# Reading the interface of a minibinder for a phage tail protein

The target is a phage tail protein from Lactobacillales, possibly a single domain of it: MKIEKSTALSASSVTEDGKPIAYFNASIGTTGTTNNFNITSPELYEANKVQVRKDKADFDAAVYAVEDANTTA

The starting design is a 79-residue minibinder: SNSRRMWIFVMNGDKVGALIIRPGHPEPPKPSPEELRELNRLYREVRRENRGKLSPQQLQQLLTRRLTELMNEIVKRRQ

Backbone model:
Amino acid sequence: MKIEKSTALSASSVTEDGKPIAYFNASIGTTGTTNNFNITSPELYEANKVQVRKDKADFDAAVYAVEDANTTA
Amino acid sequence: SNSRRMWIFVMNGDKVGALIIRPGHPEPPKPSPEELRELNRLYREVRRENRGKLSPQQLQQLLTRRLTELMNEIVKRRQ
């Protein structure tokens, strides 16, 4: 039995002046993928929804890319 | 317009790398070998300092914050 590696991805969405709005993290392994989106400031999220949702989409695309690389190699 | 970047960190055991994923925007160069050593030093130190003290989720958020701060500083040095 070989030991399967897992890959962790982490990112954050921040305001223009660097204040955290949300954190994204994922764990991608042979038994499945977890993908978490944690809003730390609801007020900043409401004020910045468009940007945070775009950041979430970019993060998800990275997760899918890692998943695809694991299955085609 | 706004050229804000989101760094995505890829973590495999004791190693960390950094990605920029921003469709349609110019991307800065990937970290140099020296910059990767700085990222990995910080990654390892934060994990060691917090062994047994934080939940996995808390540790991940702390790492993301600290690594993002370092990458932003590295980008400033290039300019």

The binder's first strand pairs with a target strand, its Phe9 and Met11 forming backbone hydrogen bonds with target Ser10 and Ala8. Binder Met6, Ile8 and Val10 cover a patch that includes target Leu9 and Phe59. Binder Arg4 and Arg22 form salt bridges with target Asp55, and the binder's second helix lies across target Ser10, Tyr23 and Asn25.

All structures and outcomes here are computed, and none has been checked by experiment. Each trial mutates the baseline, the best binder so far.

Trial 1. Problem: Binder loop residue Arg4 touches target Val14, Gln51 and Asp55, while strand residue Ile8 meets target Leu9 and Phe59. What do R4T and I8L do? Solution: Computed binding goes up, and both mutations enter the baseline. Thr4 rests against target Asn48 and Gln51, and Leu8 against target Phe59. Binder Arg5 and Trp7 gain backbone hydrogen bonds to target Val14 and Ser12, so longer strand pairing may outweigh the lost salt bridge.

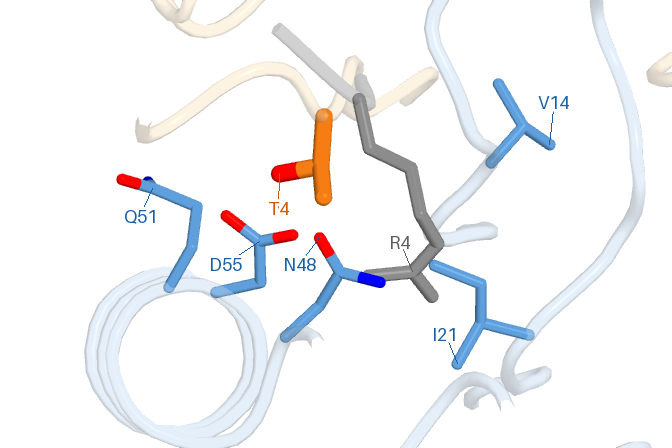
R4T near target Val14, Asn48, Gln51 and Asp55, with the old binder laid onto the new pose (old side chain gray, new orange, target blue). The close-ups each come from a single predicted structure, whose polar contacts are dashed; the text counts only contacts that most of the models share.

Trial 2. Problem: Binder loop residue Ser3 hydrogen-bonds to target Glu16, including backbone to backbone, and Arg65 in the second helix leans on target Tyr23. How do S3T and R65Q fare? Solution: The pair is predicted to be tolerated, and the baseline stays. Thr3 loses the backbone pairing but keeps a hydrogen bond, while Gln65 still meets the tyrosine. A retained hydroxyl and similar packing probably suffice.

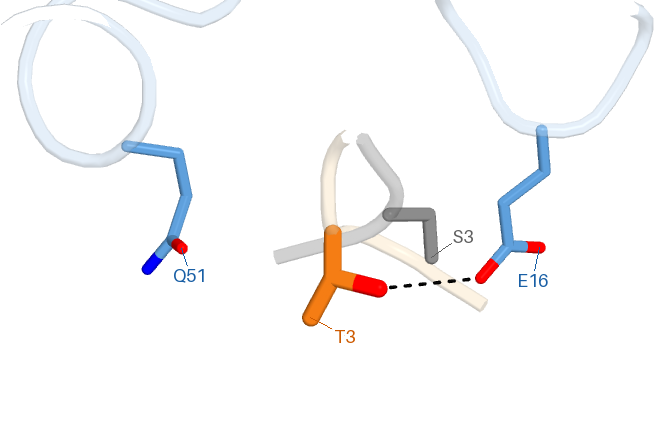
S3T beside target Glu16 and Gln51.

Trial 3. Problem: Binder Met6 lies against target Asp55 and Phe59, and loop residue Arg22 touches target Lys54 while forming salt bridges with Asp55 and Asp58. What follows from M6E and R22N? Solution: Computed binding goes down. Glu6 sits near both target aspartates, and Asn22 has no lasting contact. Adding negative charge while removing positive charge probably suits this acidic patch poorly.

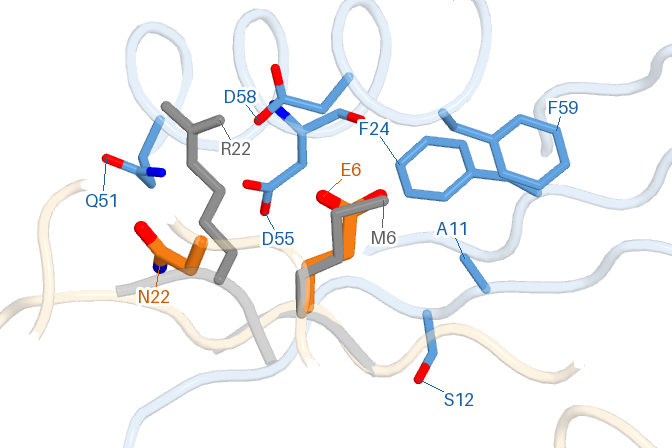
M6E and R22N with target residues including Asp55, Asp58 and Phe59.

Trial 4. Problem: Binder Phe9 pairs with and covers target Ser10, and binder Arg22 engages target Asp55 and Asp58. What is the effect of F9D with R22L? Solution: The combination is predicted to be severely damaging. No reliable bound arrangement emerges, so contacts cannot explain the result. Aspartate generally favors strands poorly and leucine cannot form salt bridges, so either could contribute.

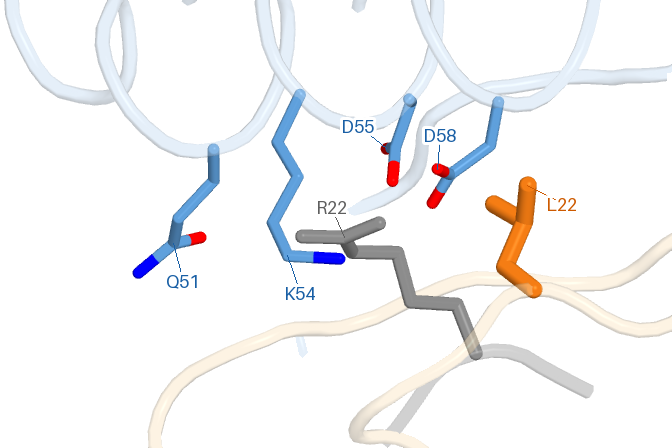
R22L with target Gln51, Lys54, Asp55 and Asp58.

Trial 5. Problem: Binder Arg5 pairs with the backbone of target Val14. In the second helix, Thr68 hydrogen-bonds to target Ser12 and touches target Tyr23. What happens with R5Y and T68A? Solution: Computed binding goes down sharply. Tyr5 keeps the pairing and lies against target Val14 and Glu16, but Ala68 hardly reaches its partners. Binder Met6 also loses target Phe59, and binder Arg22 its bridge to target Asp58. The missing threonine hydroxyl is a plausible cause, though it is not tested alone.

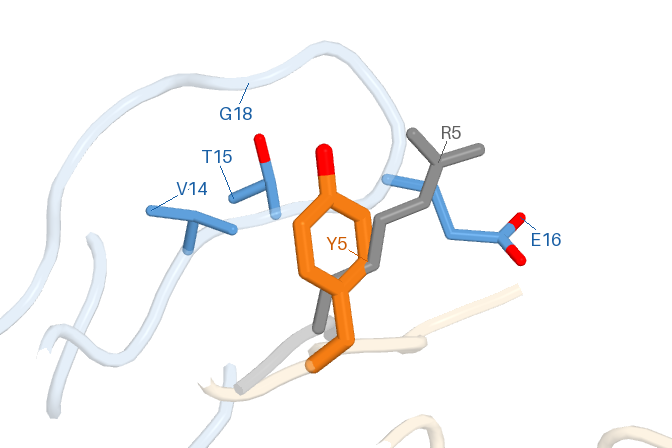
R5Y beside target Val14, Thr15, Glu16 and Gly18.

Trial 6. Problem: On the binder's first strand, Leu8 touches target Phe59, and Met11 both pairs with and rests on target Ala8. How do L8V and M11V compare? Solution: They are predicted to be highly damaging. Val8 meets target Ala11 instead of Phe59, and Val11 keeps only its backbone bond. The shorter side chains seem to lack reach, although their separate costs are unknown.

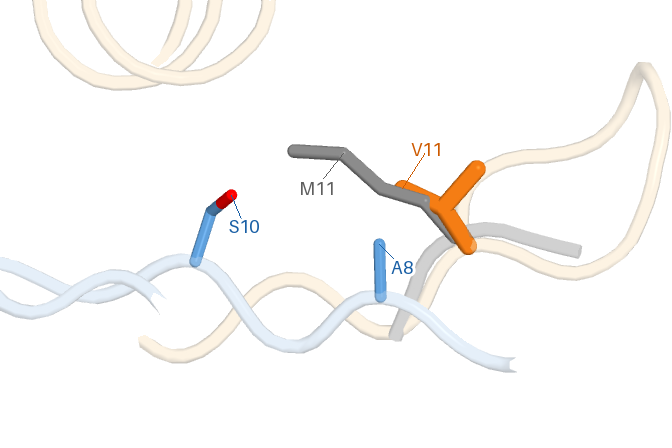
M11V next to target Ala8 and Ser10.

Trial 7. Problem: Binder Ser3 hydrogen-bonds to target Glu16, and binder Phe9 lies along target Ser10. What comes of S3A and F9I? Solution: Computed binding goes down a long way. Ala3 touches the glutamate without hydrogen bonding, Ile9 retains both kinds of contact with the serine, and binder Arg22 loses its bridge to target Asp58. The lost polar bonds may matter, as may the aromatic ring in a way these contacts do not reveal.

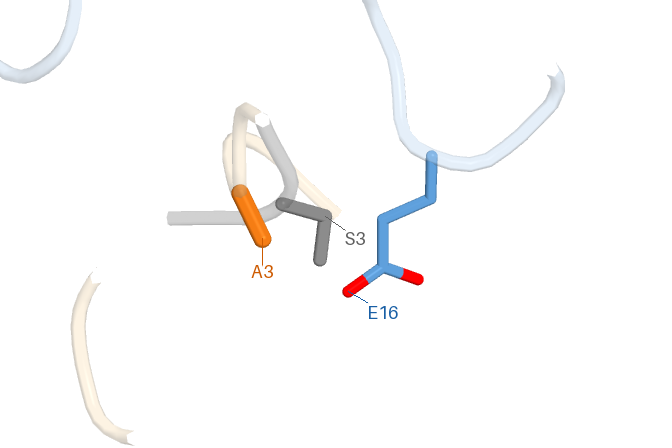
S3A beside target Glu16.

Trial 8. Problem: Binder Phe9 covers target Ser10, while binder Arg22 bridges to target Asp55 and Asp58. Where do F9A and R22M lead? Solution: This pair is predicted to be damaging. Ala9 keeps only backbone pairing, and Met22 touches target Asp58 with no charge to offer. Binder Met6, Leu8 and Met11 gain contacts with target Phe24, Ala11 and Ser10, respectively, apparently too little to compensate.

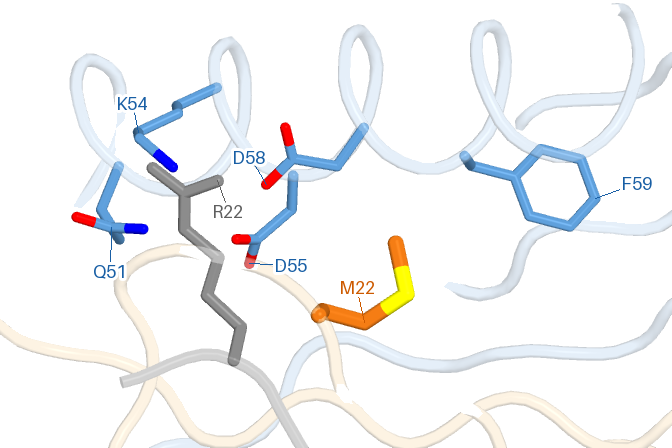
R22M among target Gln51, Lys54, Asp55, Asp58 and Phe59.

Trial 9. Problem: Binder strand neighbors Phe9 and Val10 sit against target Ser10 and Leu9, respectively. What do F9N and V10A do? Solution: Computed binding goes down steeply. Asn9 holds just the backbone bond, and Ala10 only grazes target Ala8 and Leu9. Binder Gln60 loses its hydrogen bond to target Ser10, and binder Arg22 its bridge to target Asp58. Removing hydrophobic bulk probably loosens the middle of the interface.

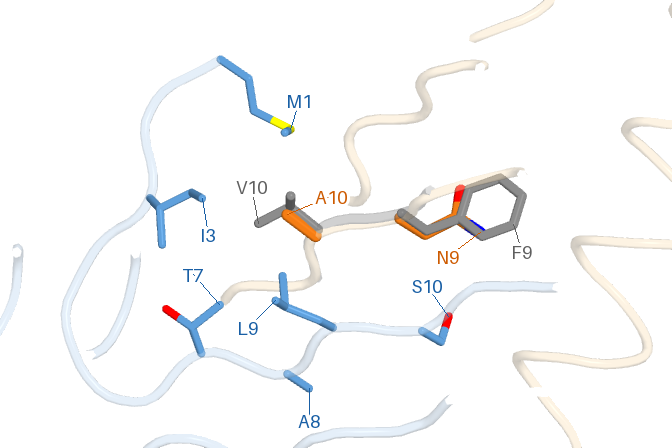
F9N and V10A with target residues including Ala8, Leu9 and Ser10.

Trial 10. Problem: Leu19, on the binder's second strand, has no consistent target partner, and binder Arg65 touches target Tyr23. How does the design respond to L19G and R65K? Solution: Computed binding is essentially unchanged, so the baseline stands. Gly19 likewise has no partner, and Lys65 meets the tyrosine, presumably using its long hydrocarbon stem much as arginine does.

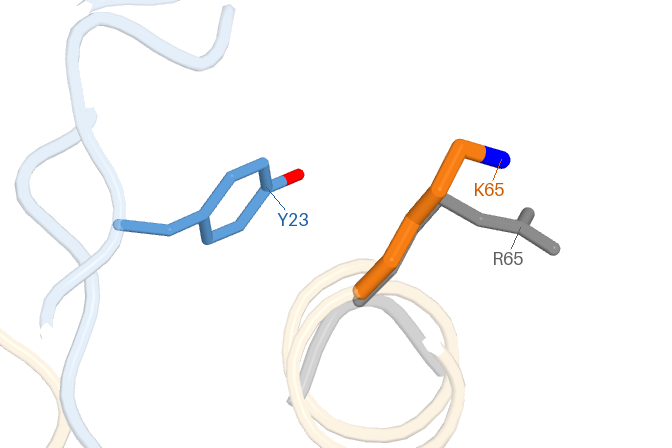
R65K against target Tyr23.

Trial 11. Problem: Binder Ser3 bonds to target Glu16, and binder Arg65 rests on target Tyr23. What if S3T is combined with R65K? Solution: The mutations are predicted to be tolerated but are not carried forward. Thr3 keeps a hydrogen bond to the glutamate without the backbone pairing, and Lys65 stays on the ring. Both appear to preserve the useful chemistry.

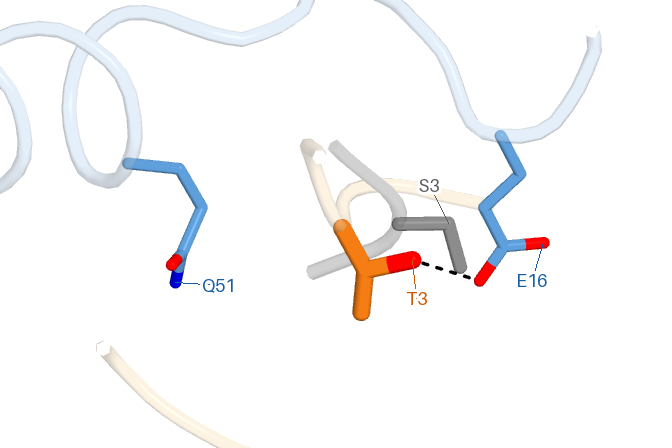
S3T with target Glu16 and Gln51.

Trial 12. Problem: Toward the end of the binder's first strand, Val10 contacts target Leu9, and Asn12 only brushes target Ser6. What results from V10M and N12Q? Solution: The pair is predicted to be advantageous and joins the baseline. Met10 spans target Thr7 and Leu9, while Gln12 touches and hydrogen-bonds to that threonine. Binder Arg22 gains a bond to the backbone of target Gln51, which binder Thr4 no longer touches. Longer side chains probably engage this end of the target strand more fully.

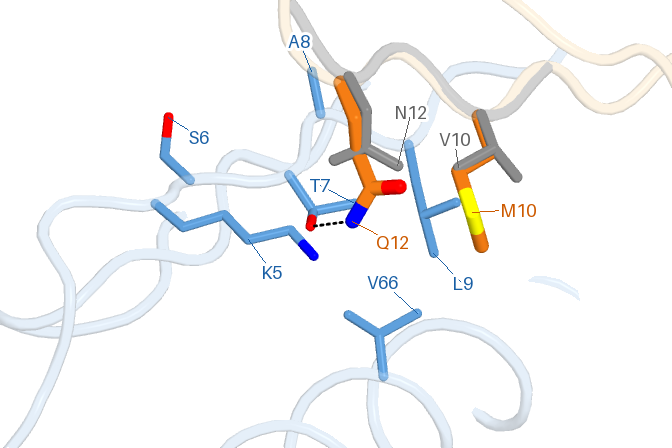
V10M and N12Q near target Ser6, Thr7, Leu9 and Val66.

Trial 13. Problem: Binder Leu8 meets target Phe59, and binder Gln12 hydrogen-bonds to target Thr7. How do L8Y and Q12N fare? Solution: Computed binding goes down markedly. Tyr8 touches target Ala11 and Phe59 and bonds to the latter's backbone, but Asn12 falls out of contact and binder Arg22 leaves target Gln51. The shorter amide probably cannot reach, and the bulky ring may also disturb the fit.

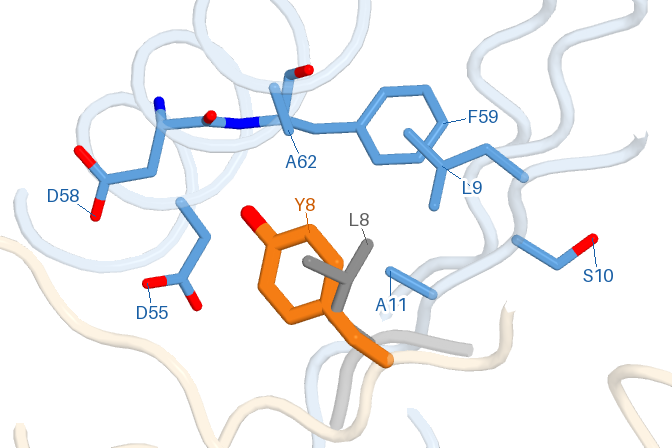
L8Y among target residues including Leu9, Ala11, Phe59 and Ala62.

Trial 14. Problem: Binder Thr4 touches target Asn48, and binder Arg22 engages target Gln51 and Asp55. What is the effect of T4R and R22D? Solution: Together they are predicted to be damaging. Arg4 takes over the bonds to target Gln51 and Asp55, Asp22 has no stable contact, and binder Arg5 loses target Glu16. Relocating the arginine may unsettle the start of the strand, and aspartate is probably a poor match for the acidic helix.

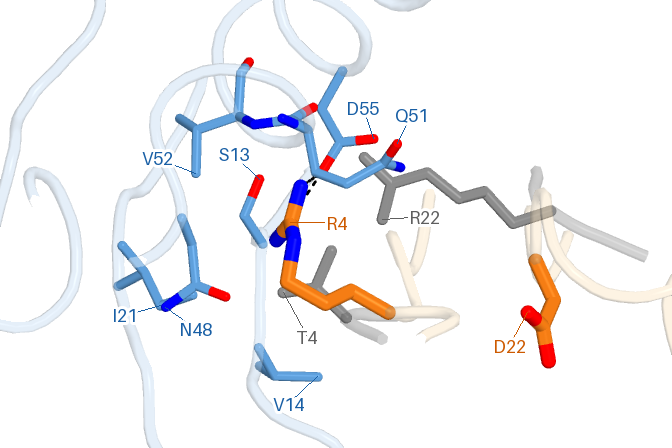
T4R and R22D near target Val14, Asn48, Gln51 and Asp55.

Trial 15. Problem: Ile21 on the binder's second strand touches target Asp58, and binder loop residue His25 touches target Glu16. What follows from I21H and H25K? Solution: Computed binding holds about level, and the baseline is kept. Neither new residue stays in contact with the target, which suggests that the original contacts contribute little.

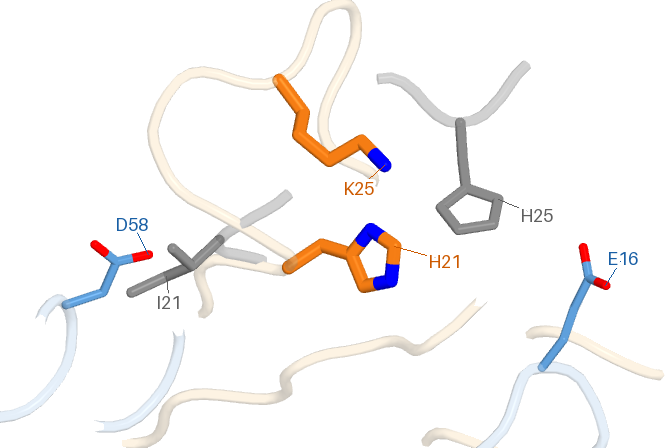
I21H and H25K with target Glu16 and Asp58.

Trial 16. Problem: Binder Arg5 pairs with target Val14 and bonds to the backbone of target Glu16, while binder Leu8 rests on target Phe59. What do R5M and L8S do? Solution: They are predicted to be tolerated, without replacing the baseline. Met5 keeps the pairing and lies against target Val14 and Glu16, whereas Ser8 scarcely meets the target. Binder Ile21 now contacts target Phe59 and Ala62, perhaps making up for the missing leucine.

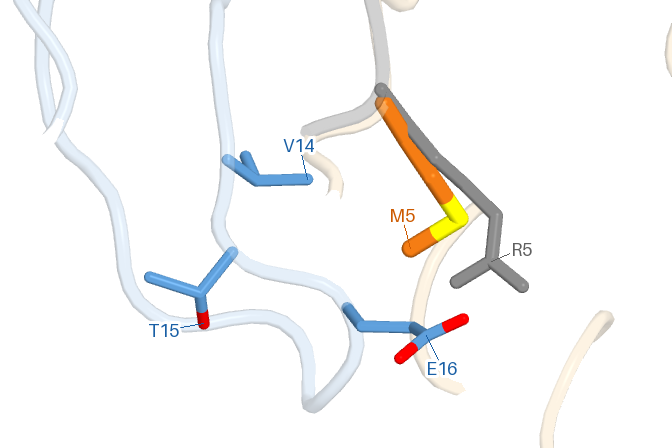
R5M beside target Val14, Thr15 and Glu16.

Trial 17. Problem: Binder strand residue Trp7 pairs with target Ser12 and covers target Val14, while binder loop residue Pro29 has no regular target contact. What happens with W7Y and P29E? Solution: Computed binding goes up, making this the baseline. Tyr7 keeps the same contacts and Glu29 gains none, so the mutated sites offer no clear explanation. Small adjustments may contribute: binder Arg5, Met6 and Pro23 settle against target Val14, Ala11 and Gln51, respectively, as binder Arg22 leaves that glutamine.

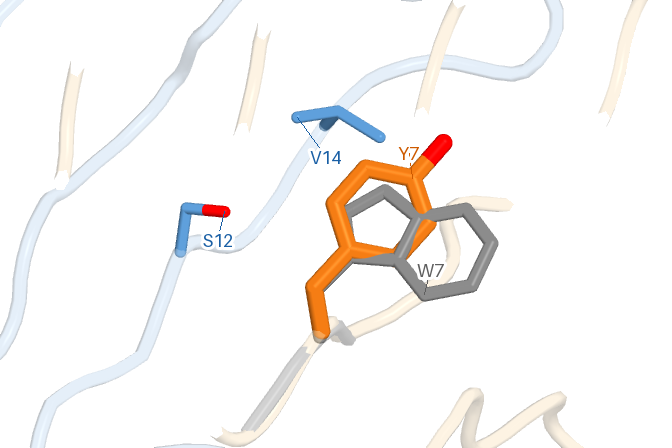
W7Y next to target Ser12 and Val14.

Trial 18. Problem: On the binder's second helix, Arg65 touches target Tyr23, and Asn72 hydrogen-bonds to the backbone of target Gly18. How do R65K and N72E compare? Solution: Computed binding stays about the same, and neither mutation is kept. Lys65 preserves the tyrosine contact, and Glu72 touches the glycine without the hydrogen bond, suggesting that this bond is dispensable.

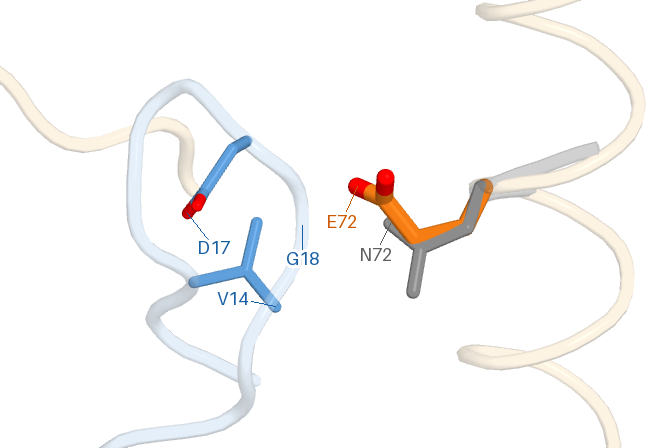
N72E near target Val14, Asp17 and Gly18.

The best design overall comes from trial 17 and carries R4T, W7Y, I8L, V10M, N12Q and P29E. Its interface is modelled with confidence, and its predicted binding is far better than that of the start.

Its sequence is: SNSTRMYLFMMQGDKVGALIIRPGHPEPEKPSPEELRELNRLYREVRRENRGKLSPQQLQQLLTRRLTELMNEIVKRRQ

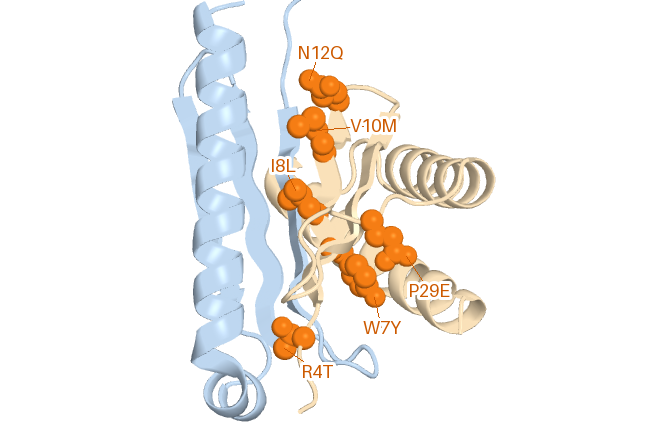
The whole final complex, with the target pale blue, the binder pale orange and the side chains that differ from the start as orange spheres.

Against this target, the predictions favor extended strand pairing, with binder positions 5, 7, 9 and 11 bonded to the backbones of target Val14, Ser12, Ser10 and Ala8. They favor substantial hydrophobic or aromatic side chains along that strand (binder Met6, Tyr7, Phe9, Met10 and Met11), followed by a Gln12 long enough to reach target Thr7. Binder Leu8 suits target Leu9 and Phe59, though serine is tolerated there alongside R5M.

Around the strand, the favored designs have a hydroxyl at binder position 3 near target Glu16, Thr4 against target Asn48, and Thr68 against target Ser12 and Tyr23. Binder Gln60 and Thr64 add hydrogen bonds to target Ser10 but are never varied. Every trial replacing binder Arg22 fares worse, although that arginine is not among the final design's steady contacts. Binder positions 19, 21, 25, 65 and 72 accept the substitutions tried.

The predictions disfavor acidic residues facing target Asp55 and Asp58, replacement of binder Phe9, and shorter side chains at binder positions 10 to 12. Because the mutations all come in pairs, each preference for a single residue remains an inference.